Target, Methyltransferase type 11 from Bacteroidota (possibly one domain of it): MKTVLVFKTSISKKSHIKTVKPFLNNLITKNEYWNFDLEDCDNILRVETQELKADSICKILNNQGFYCEELY

Starting antibody Fv, VH and VL, each numbered sequentially from its first residue: VH: DVQLQESGPSLVKPSQTLSLTCSVTGDTSGKLPVSWIRKFPGNRLEYMGYVFYDGDSDYNPSLKSRISITRDTSKNQYYLDLNSVTTEDTATYYCANIEQGYWGQGTLVTVSA VL: DIVLTQSPATLSVTPGNSVSLSCRASQSVSFVLHWYQQKSHESPRLLIKFAKELQSGIPSRFSGSGSGTDFTLSINSVETEDFGMYFCQQSYSDYDTFGGGTKLEIK

A model of the two together, with the target as the first chain:
């Protein structure tokens, strides 16, 4: 059963997304997805996953210099 | 640890092309985007543009007609070319990855006849 | 472009006293505002990310606050090594922009 993890981020523009994209794509499997909603003031990342942990996703963004905080 | 270092001429004549090189070491990912920033006399900083590891680039609209930022992945070097310079282009030029806080030492370029 | 206005332009302080430096954005940058120190002939040094996050190796006398359009860098008990230029920078909009800087100098 897949769930959707939601994060507040500092990703605010297409160049930021391009920076993290290869690392996020390496983390997810074939039937998992991510997308950014940059119209939201919190610059939301949504990750649809079966088994990924929020800490693993935040580490990806943090390692590239971006803020990441799980939202419930 | 990632390090960036600028190199190039310190003096360029008006109407010529200003060409600088940024050498990057310690980037284990090979995917570090590189930006160019300049600081004018009087301490004003201006973001000039960036280039990605795959060659995609984007530029500050104020410079778009005369700027080119490129890279050579085999040498891990990044290049700034600024065409048709004037004395108003006199500045200290930095290469950087702003998101991760990596900055080169900066190189002063004077545009003078 | 988002304009960042820093005030005051120059701040004279006796070591041991505390100061606050202001950065105001022309439109909201959310929390995506950073602070740098730059001493003569050096590259910028990142002090604070995301308005409030003190960077590794930066003394705890530095702190940041604010969100949206109004941001403050505070230095408790200024030391002689703290004199120099301070810049704010936003990375929220399409192109990064920098404030005009505040010069912190000995009184």
């Amino acid at each position: 059963m897949k769930t959707v993890l939601v994060f507040k981020t500092s990703i605010s523009k297409k160049s930021h997304i391009k920076t993290v994209k290869p690392f996020l794509n390496n983390l997810i499997t074939k039937n998992e997805y991510w997308n950014f909603d940059l119209e939201d003031c919190d610059n939301i990342l949504r990750v649809e996953t079966q088994e990924l942990k929020a800490d693993s996703i935040c580490k990806i963004l943090n390692n590239q210099g971006f803020y990441c905080e799980e939202l419930y | 640890d990632v390090q960036l270092q600028e190199s190039g001429p310190s003096l360029v004549k008006p109407s010529q092309t200003l060409s600088l090189t940024c050498s990057v070491t310690g980037d284990t990912s090979g995917k570090l985007p590189v930006s160019w920033i300049r600081k004018f006399p009087g301490n004003r900083l201006e973001y000039m543009g960036y280039v990605f590891y795959d060659g995609d680039s984007d530029y500050n609209p104020s410079l778009k007609s005369r700027i080119s930022i490129t890279r050579d992945t085999s040498k891990n070097q990044y290049y700034l070319d600024l065409n048709s310079v004037t004395t108003e282009d006199t500045a200290t030029y930095y290469c950087a990855n702003i998101e991760q806080g990596y900055w080169g030492q900066g190189t002063l370029v004077t545009v003078s006849a | 472009d988002i304009v960042l206005t820093q005030s005051p332009a120059t701040l004279s302080v006796t070591p041991g006293n505390s100061v606050s430096l202001s950065c105001r954005a022309s439109q909201s940058v959310s929390f995506v505002l950073h602070w740098y120190q730059q001493k003569s002939h050096e590259s910028p040094r990142l002090l604070i990310k995301f308005a409030k996050e003190l960077q590794s190796g930066i003394p705890s006398r530095f702190s940041g606050s604010g969100s949206g359009t109004d941001f403050t860098l505070s230095i408790n008990s200024v030391e002689t090594e703290d004199f120099g230029m301070y810049f704010c920078q936003q990375s929220y909009s399409d192109y990064d922009t920098f404030g005009g800087g505040t010069k912190l100098e000995i009184k």

Every structure and every binding outcome described here is computed by a model, not measured in an experiment.

## Trial 1: VL position 31

The replacement is F to L at position 31 of VL, in the first CDR loop of that chain. F31 lies against the target's K8, S10 and Y67, placing an aromatic ring where a strand residue meets two loop residues. L keeps the side chain greasy but gives up the ring.

This replacement is predicted to diminish binding by a wide margin, and F31 stays. The model finds no placement of L31 it can trust, so its new contacts cannot be read. A likely reason is the lost aromatic surface, which a smaller aliphatic side chain cannot replace beside Y67.

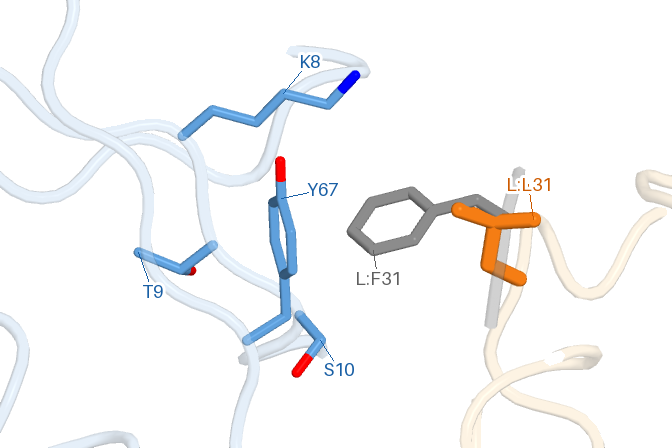
VL F to L at position 31, with the old side chain in gray, the new one in orange and the target's K8, T9, S10 and Y67 in blue. Dashes in these pictures mark polar contacts in a single prediction; some don't hold up in repeat predictions, and the text doesn't count them.

## Trial 2: VL position 50

Here the replacement is F to I at position 50 of VL, in the second CDR loop. F50 rests on three loop residues of the target, S10, F66 and Y67, two of them aromatic. I is also hydrophobic, but branched and without a ring.

The variant scores far below the best design so far in the predictions, and F50 is kept. Again the model does not settle on a dependable position for the new side chain. The loss of an aromatic partner for F66 and Y67 is a plausible cause.

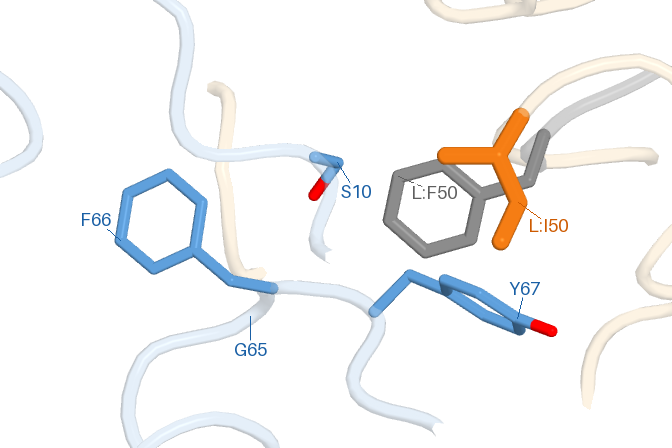
VL F to I at position 50, near the target's S10, G65, F66 and Y67.

## Trial 3: VH position 101

This trial makes the replacement G to D at position 101 of VH, in the third CDR loop. G101 has no side chain beyond hydrogen and makes no lasting contact with the target. D brings a negative charge.

The replacement is computed to be favorable, a plain gain, and D101 is carried forward. Yet D101 makes no lasting contact either, so the contacts do not explain the improvement.

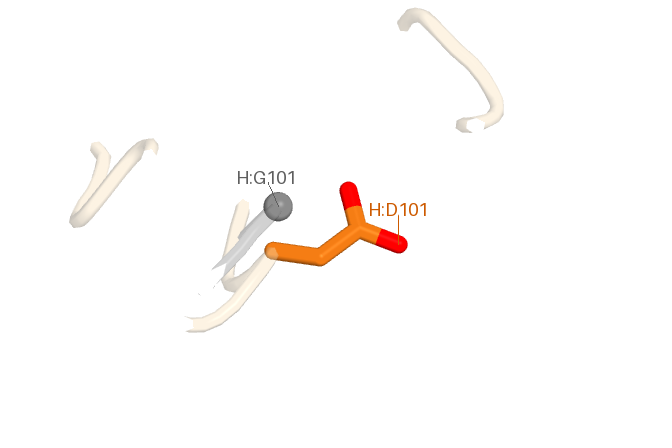
VH G to D at position 101, with no target residue close enough to be drawn.

## Trial 4: VH position 29 and VL position 31

Two replacements come together: S to T at position 29 of VH, and F to I at position 31 of VL. S29, in the first CDR loop of VH, lies against the target's F23. F31 covers K8, S10 and Y67, as before. T adds a methyl group to a small polar side chain, while I exchanges a ring for a branched aliphatic group.

The pair is predicted to diminish binding greatly, so neither replacement is kept. The model places neither new side chain reliably. The loss of the ring at VL 31 may contribute, but the trial cannot divide the blame between the two positions.

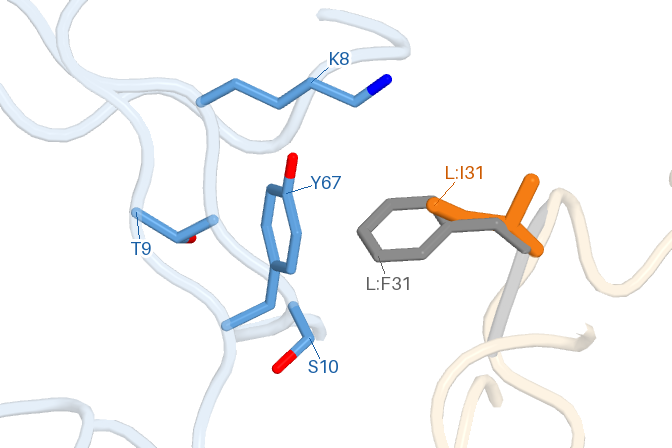
VL F to I at position 31, laid onto the earlier design's pose, with the target's K8, T9, S10 and Y67.

## Trial 5: VL position 91

The replacement is S to D at position 91 of VL, in the third CDR loop. In the best design so far, S91 only grazes the target's S12, K13 and H16. D is larger and negatively charged, and K13 carries a positive charge nearby.

Predicted binding is essentially unchanged, and S91 is retained. With D in place, the residue's backbone forms a hydrogen bond to H16. That bond does not depend directly on the new acid group, which may be why the added charge yields no clear benefit.

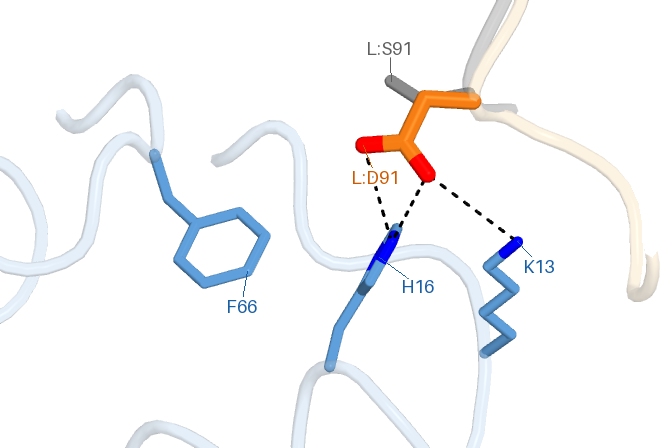
VL S to D at position 91, near the target's K13, H16 and F66.

## Trial 6: VL position 31

Position 31 of VL is changed again, this time F to M. F31 still sits on K8, S10 and Y67 of the target. M is long, flexible and hydrophobic, so it comes nearer to F in reach than a branched side chain does, but it has no ring.

The replacement is computed to be strongly unfavorable, and F31 remains. No trustworthy placement emerges for M31. Reach and greasiness alone seem insufficient, which fits a need for an aromatic side chain here.

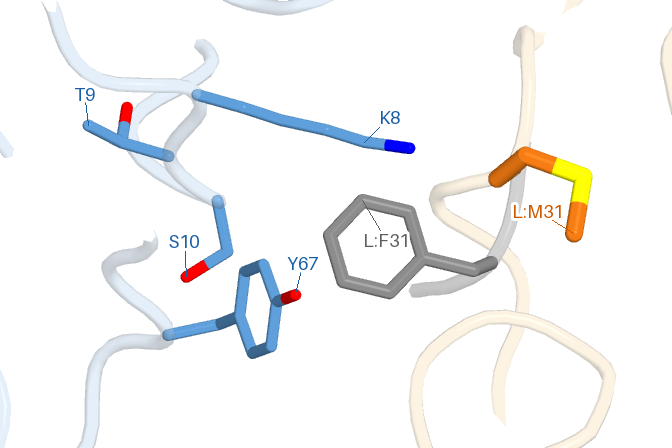
VL F to M at position 31, beside the target's K8, T9, S10 and Y67.

## Trial 7: VH position 52

The replacement is F to W at position 52 of VH, in the second CDR loop. F52 lies against S15, K18 and T19, which sit together on a helix of the target. W remains aromatic but is considerably bulkier.

This variant falls far below the best design so far in predicted binding, and F52 is kept. The model gives no dependable position for W52. Since the aromatic character is preserved, excess size is the likelier problem.

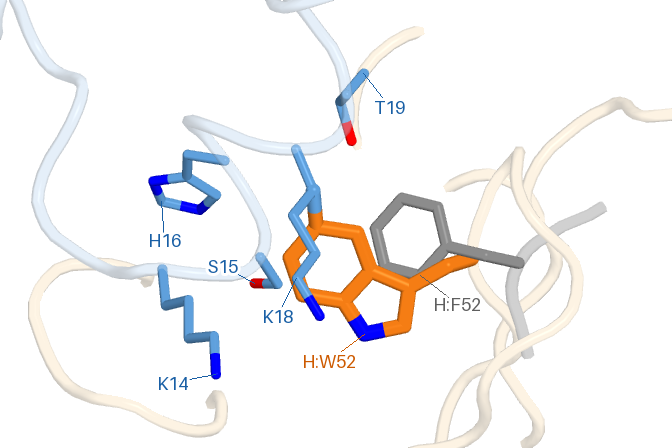
VH F to W at position 52, facing the target's K14, S15, H16, K18 and T19.

## Trial 8: VL position 94

At position 94 of VL, in the third CDR loop, the replacement is D to E. The backbone of D94 forms a hydrogen bond to the target's K13. E keeps the negative charge and lengthens the side chain by one carbon.

Binding is predicted to improve plainly, and E94 joins the best design so far. In this model E94 makes only a light contact with K13, so the gain does not come from a visibly stronger contact. Keeping an acid near a positively charged lysine is at least chemically sensible.

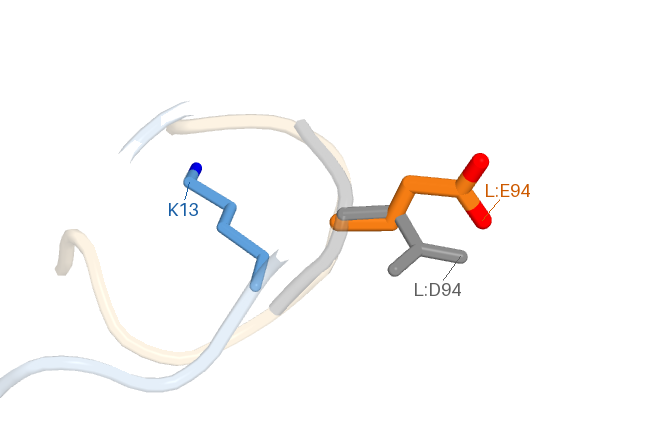
VL D to E at position 94, with the target's K13.

## Trial 9: VH position 100 and VL position 53

Two replacements are made at once: Q to L at position 100 of VH, and E to Q at position 53 of VL. Q100, in the third CDR loop, lies against the target's Q64 and hydrogen-bonds to it. E53, in the second CDR loop of VL, lightly touches Y67. The first change removes a polar group, and the second removes a charge.

Together they are predicted to diminish binding severely, and both original residues stay. L100 has no lasting contact with the target, while Q53 touches Y67 as lightly as E53 did. The lost polar contact at VH 100 is the more visible difference, but the two effects are not separated.

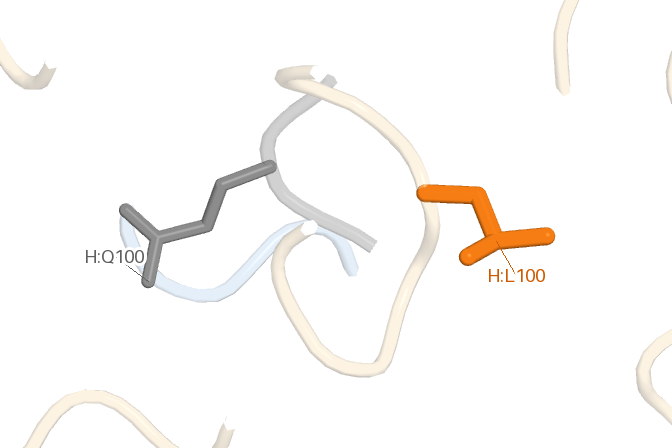
VH Q to L at position 100, with the old binder laid onto the new pose and no target residue close enough to be drawn.

## Trial 10: VH position 33 and VL position 32

This trial combines P to K at position 33 of VH with V to I at position 32 of VL. Both positions lie in first CDR loops. P33 has only a slight contact with the target's T19, and V32 sits against S10. K introduces a long, positively charged side chain, whereas I adds one carbon to an already hydrophobic one.

The pair is computed to be favorable, a plain gain, and both replacements are carried forward. K33 lightly touches S15 and T19, and I32 keeps its place on S10. Elsewhere, the side chain of VH Q100 now hydrogen-bonds to the backbone of N63 instead of to Q64. A polar side chain suits S15 and T19 better than proline does, but the gain cannot be assigned to either replacement alone.

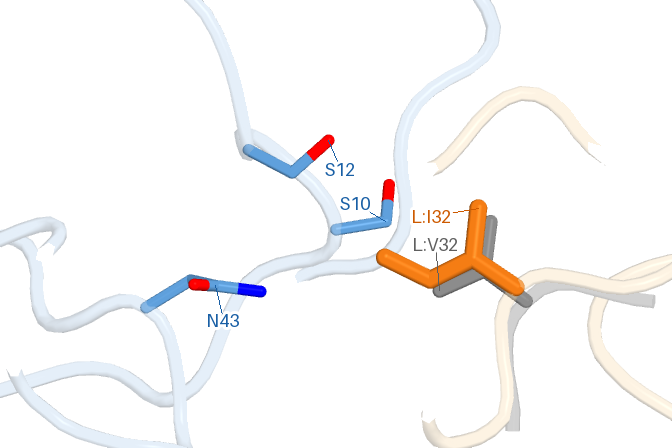
VL V to I at position 32, near the target's S10, S12 and N43.

## Trial 11: VL position 50

Position 50 of VL is revisited with F to L. F50 covers the target's S10, F66 and Y67. L is hydrophobic and flexible, but not aromatic.

The variant scores far below the best design so far in the predictions, and F50 stays. L50 still reaches S10 and Y67 but loses F66, even as the backbone of VL S91 gains a hydrogen bond to H16. The smaller, ring-free side chain probably covers the aromatic patch less well.

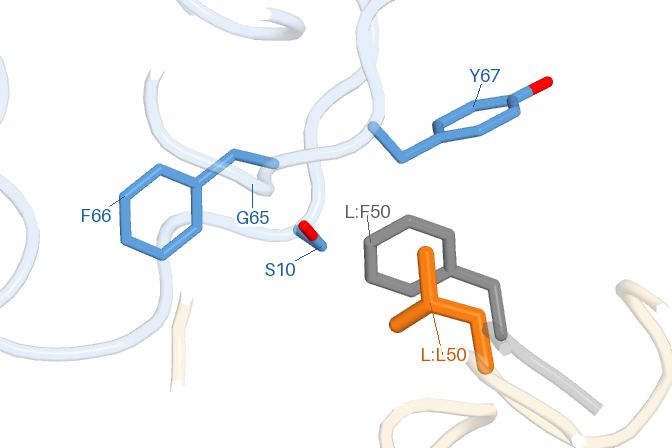
VL F to L at position 50, near the target's S10, G65, F66 and Y67.

## Trial 12: VH position 52

The replacement is F to Y at position 52 of VH. F52 lies on the helix residues S15, K18 and T19. Y preserves the ring and adds a hydroxyl group that could bond with polar neighbors.

Predicted binding falls, plainly though not drastically, and F52 is retained. Y52 keeps all three contacts and adds hydrogen bonds to T19 and to the backbone of S15. Meanwhile, VH Y50 loses its contact with S15, and VH D56 gains one with K18. The new bonds evidently do not pay for the change in this model, perhaps because the hydroxyl disturbs a close fit.

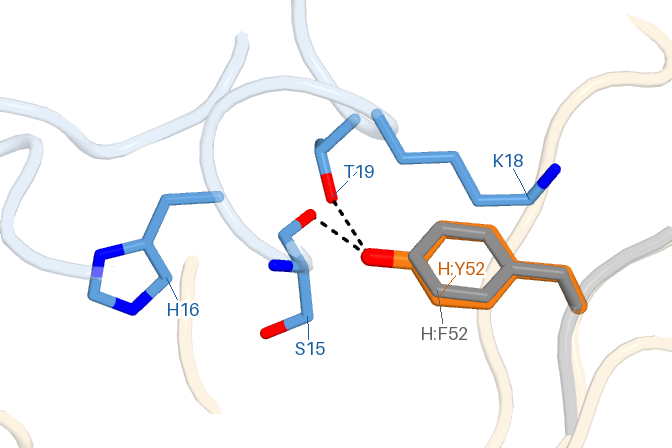
VH F to Y at position 52, with the target's S15, H16, K18 and T19.

## Trial 13: VH position 99

At position 99 of VH, in the third CDR loop, E becomes M. E99 lies against the target's F66. M removes the negative charge and offers a hydrophobic side chain to that aromatic residue.

Despite the apparent match, the replacement is predicted to diminish binding by a large amount, and E99 is kept. M99 still touches F66, and the backbone of VL S91 gains a hydrogen bond to H16. The listed contacts therefore do not explain the loss, though the missing charge may matter.

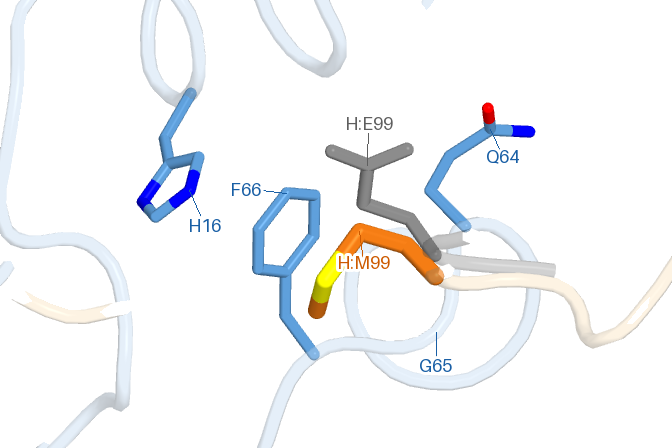
VH E to M at position 99, near the target's H16, Q64, G65 and F66.

## Trial 14: VH positions 31 and 50

Two VH replacements are tested together: K to R at position 31, in the first CDR loop, and Y to V at position 50, in the second. K31 rests on the target's P22 and F23, and Y50 on S15. R keeps the positive charge, while V is much smaller than Y and has no ring.

The combination is computed to be strongly unfavorable, and neither replacement is carried forward. R31 holds on to P22 and F23, but V50 has no lasting contact. VH K33 gains a hydrogen bond to T19, and VH Y53 gains a contact with P22, while VH F52 loses T19. The gap left by the smaller V50 is a plausible cause, but R31 is not cleared by this trial.

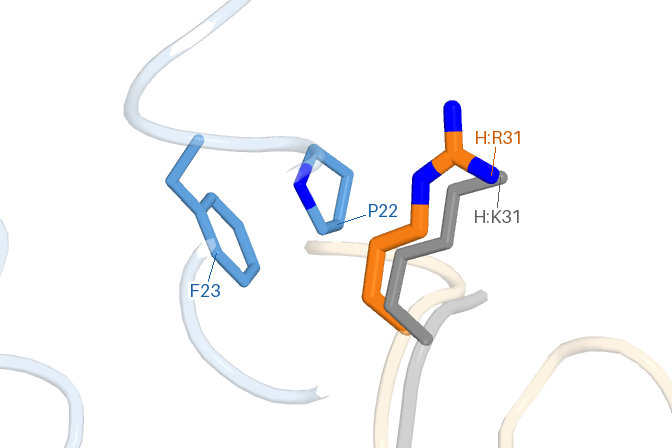
VH K to R at position 31, beside the target's P22 and F23.

## Trial 15: VL position 93

The replacement is S to F at position 93 of VL, in the third CDR loop. S93 uses its backbone to hydrogen-bond to the target's K13. F is far larger and hydrophobic.

The change leaves predicted binding about where it was, and S93 is retained. F93 preserves the backbone bond to K13, and VH D56 gains a contact with K18. Because the bond at position 93 comes from the backbone, the side chain probably has little influence.

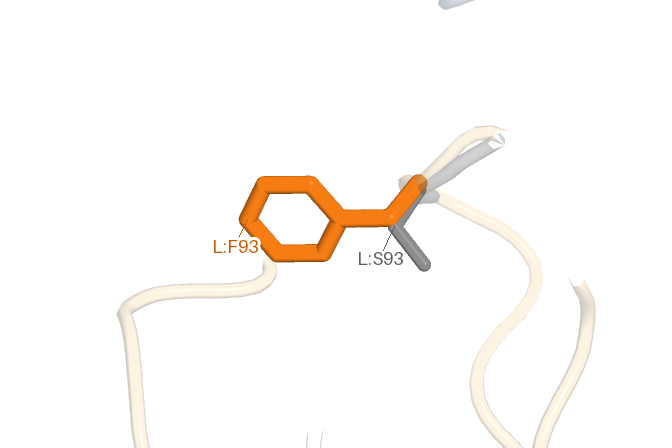
VL S to F at position 93, with no target residue close enough to be drawn.

## Trial 16: VL position 30

At position 30 of VL, in the first CDR loop, S is replaced by L. S30 only skims the target's C41. L is bigger and hydrophobic.

No clear difference in binding is predicted, and S30 stays. L30 touches C41 and N43, both lightly. The extra size seems to add too little contact to matter.

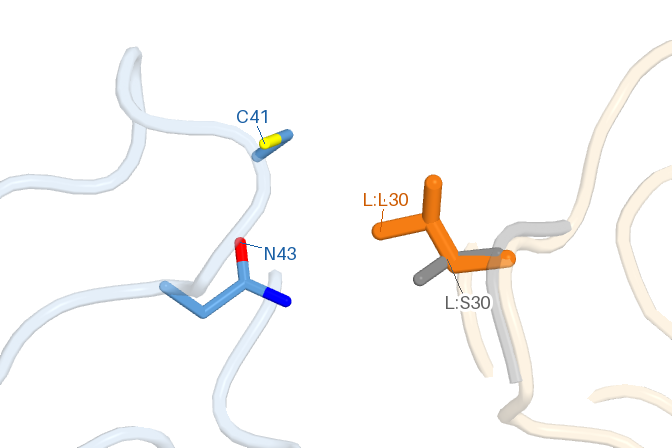
VL S to L at position 30, near the target's C41 and N43.

## Best design overall

The best design is the one reached in trial 10. It differs from the start by P33K and G101D in VH, and V32I and D94E in VL, and is predicted to bind far better than the starting design. Its sequences are: VH: DVQLQESGPSLVKPSQTLSLTCSVTGDTSGKLKVSWIRKFPGNRLEYMGYVFYDGDSDYNPSLKSRISITRDTSKNQYYLDLNSVTTEDTATYYCANIEQDYWGQGTLVTVSA VL: DIVLTQSPATLSVTPGNSVSLSCRASQSVSFILHWYQQKSHESPRLLIKFAKELQSGIPSRFSGSGSGTDFTLSINSVETEDFGMYFCQQSYSEYDTFGGGTKLEIK

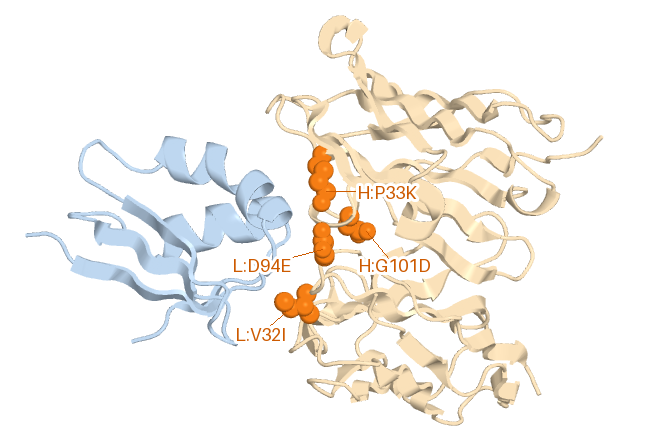
The whole final complex, with the target in pale blue, the binder in pale orange and the side chains that differ from the start shown as orange spheres.

## What this target wants from a binder

The predictions favor aromatic side chains at two VL positions. F31 covers K8, S10 and Y67, and F50 covers S10, F66 and Y67. Leucine and isoleucine fail at both, and methionine fails at 31, although isoleucine at 31 was tested only alongside another change. At VH 52, against the helix residues S15, K18 and T19, the model prefers phenylalanine itself: tryptophan is much worse, and tyrosine is worse despite added hydrogen bonds.

Polar and charged residues matter as well. The model favors keeping E99 in VH, even though its contact with F66 does not show why. Keeping Q100 near N63 and Q64, and Y50 against S15, is the cautious choice, since the losses there came in paired trials. The target's lysines call for acids: VH D54 and D56 form salt bridges with K18, and VL D96 with K13. Those three were never varied, so their importance is inferred from charge alone. At VL 94, also beside K13, the longer acid is favored.

VL positions 30, 91 and 93 tolerate the changes tried, so they offer little predicted gain but some freedom. Lysine at VH 33 and isoleucine at VL 32 are favored as a pair, and aspartate at VH 101 is favored without a visible contact to explain it. Above all, the predictions advise against trading the key aromatic rings for aliphatic side chains, enlarging VH 52, or judging a replacement by its count of hydrogen bonds.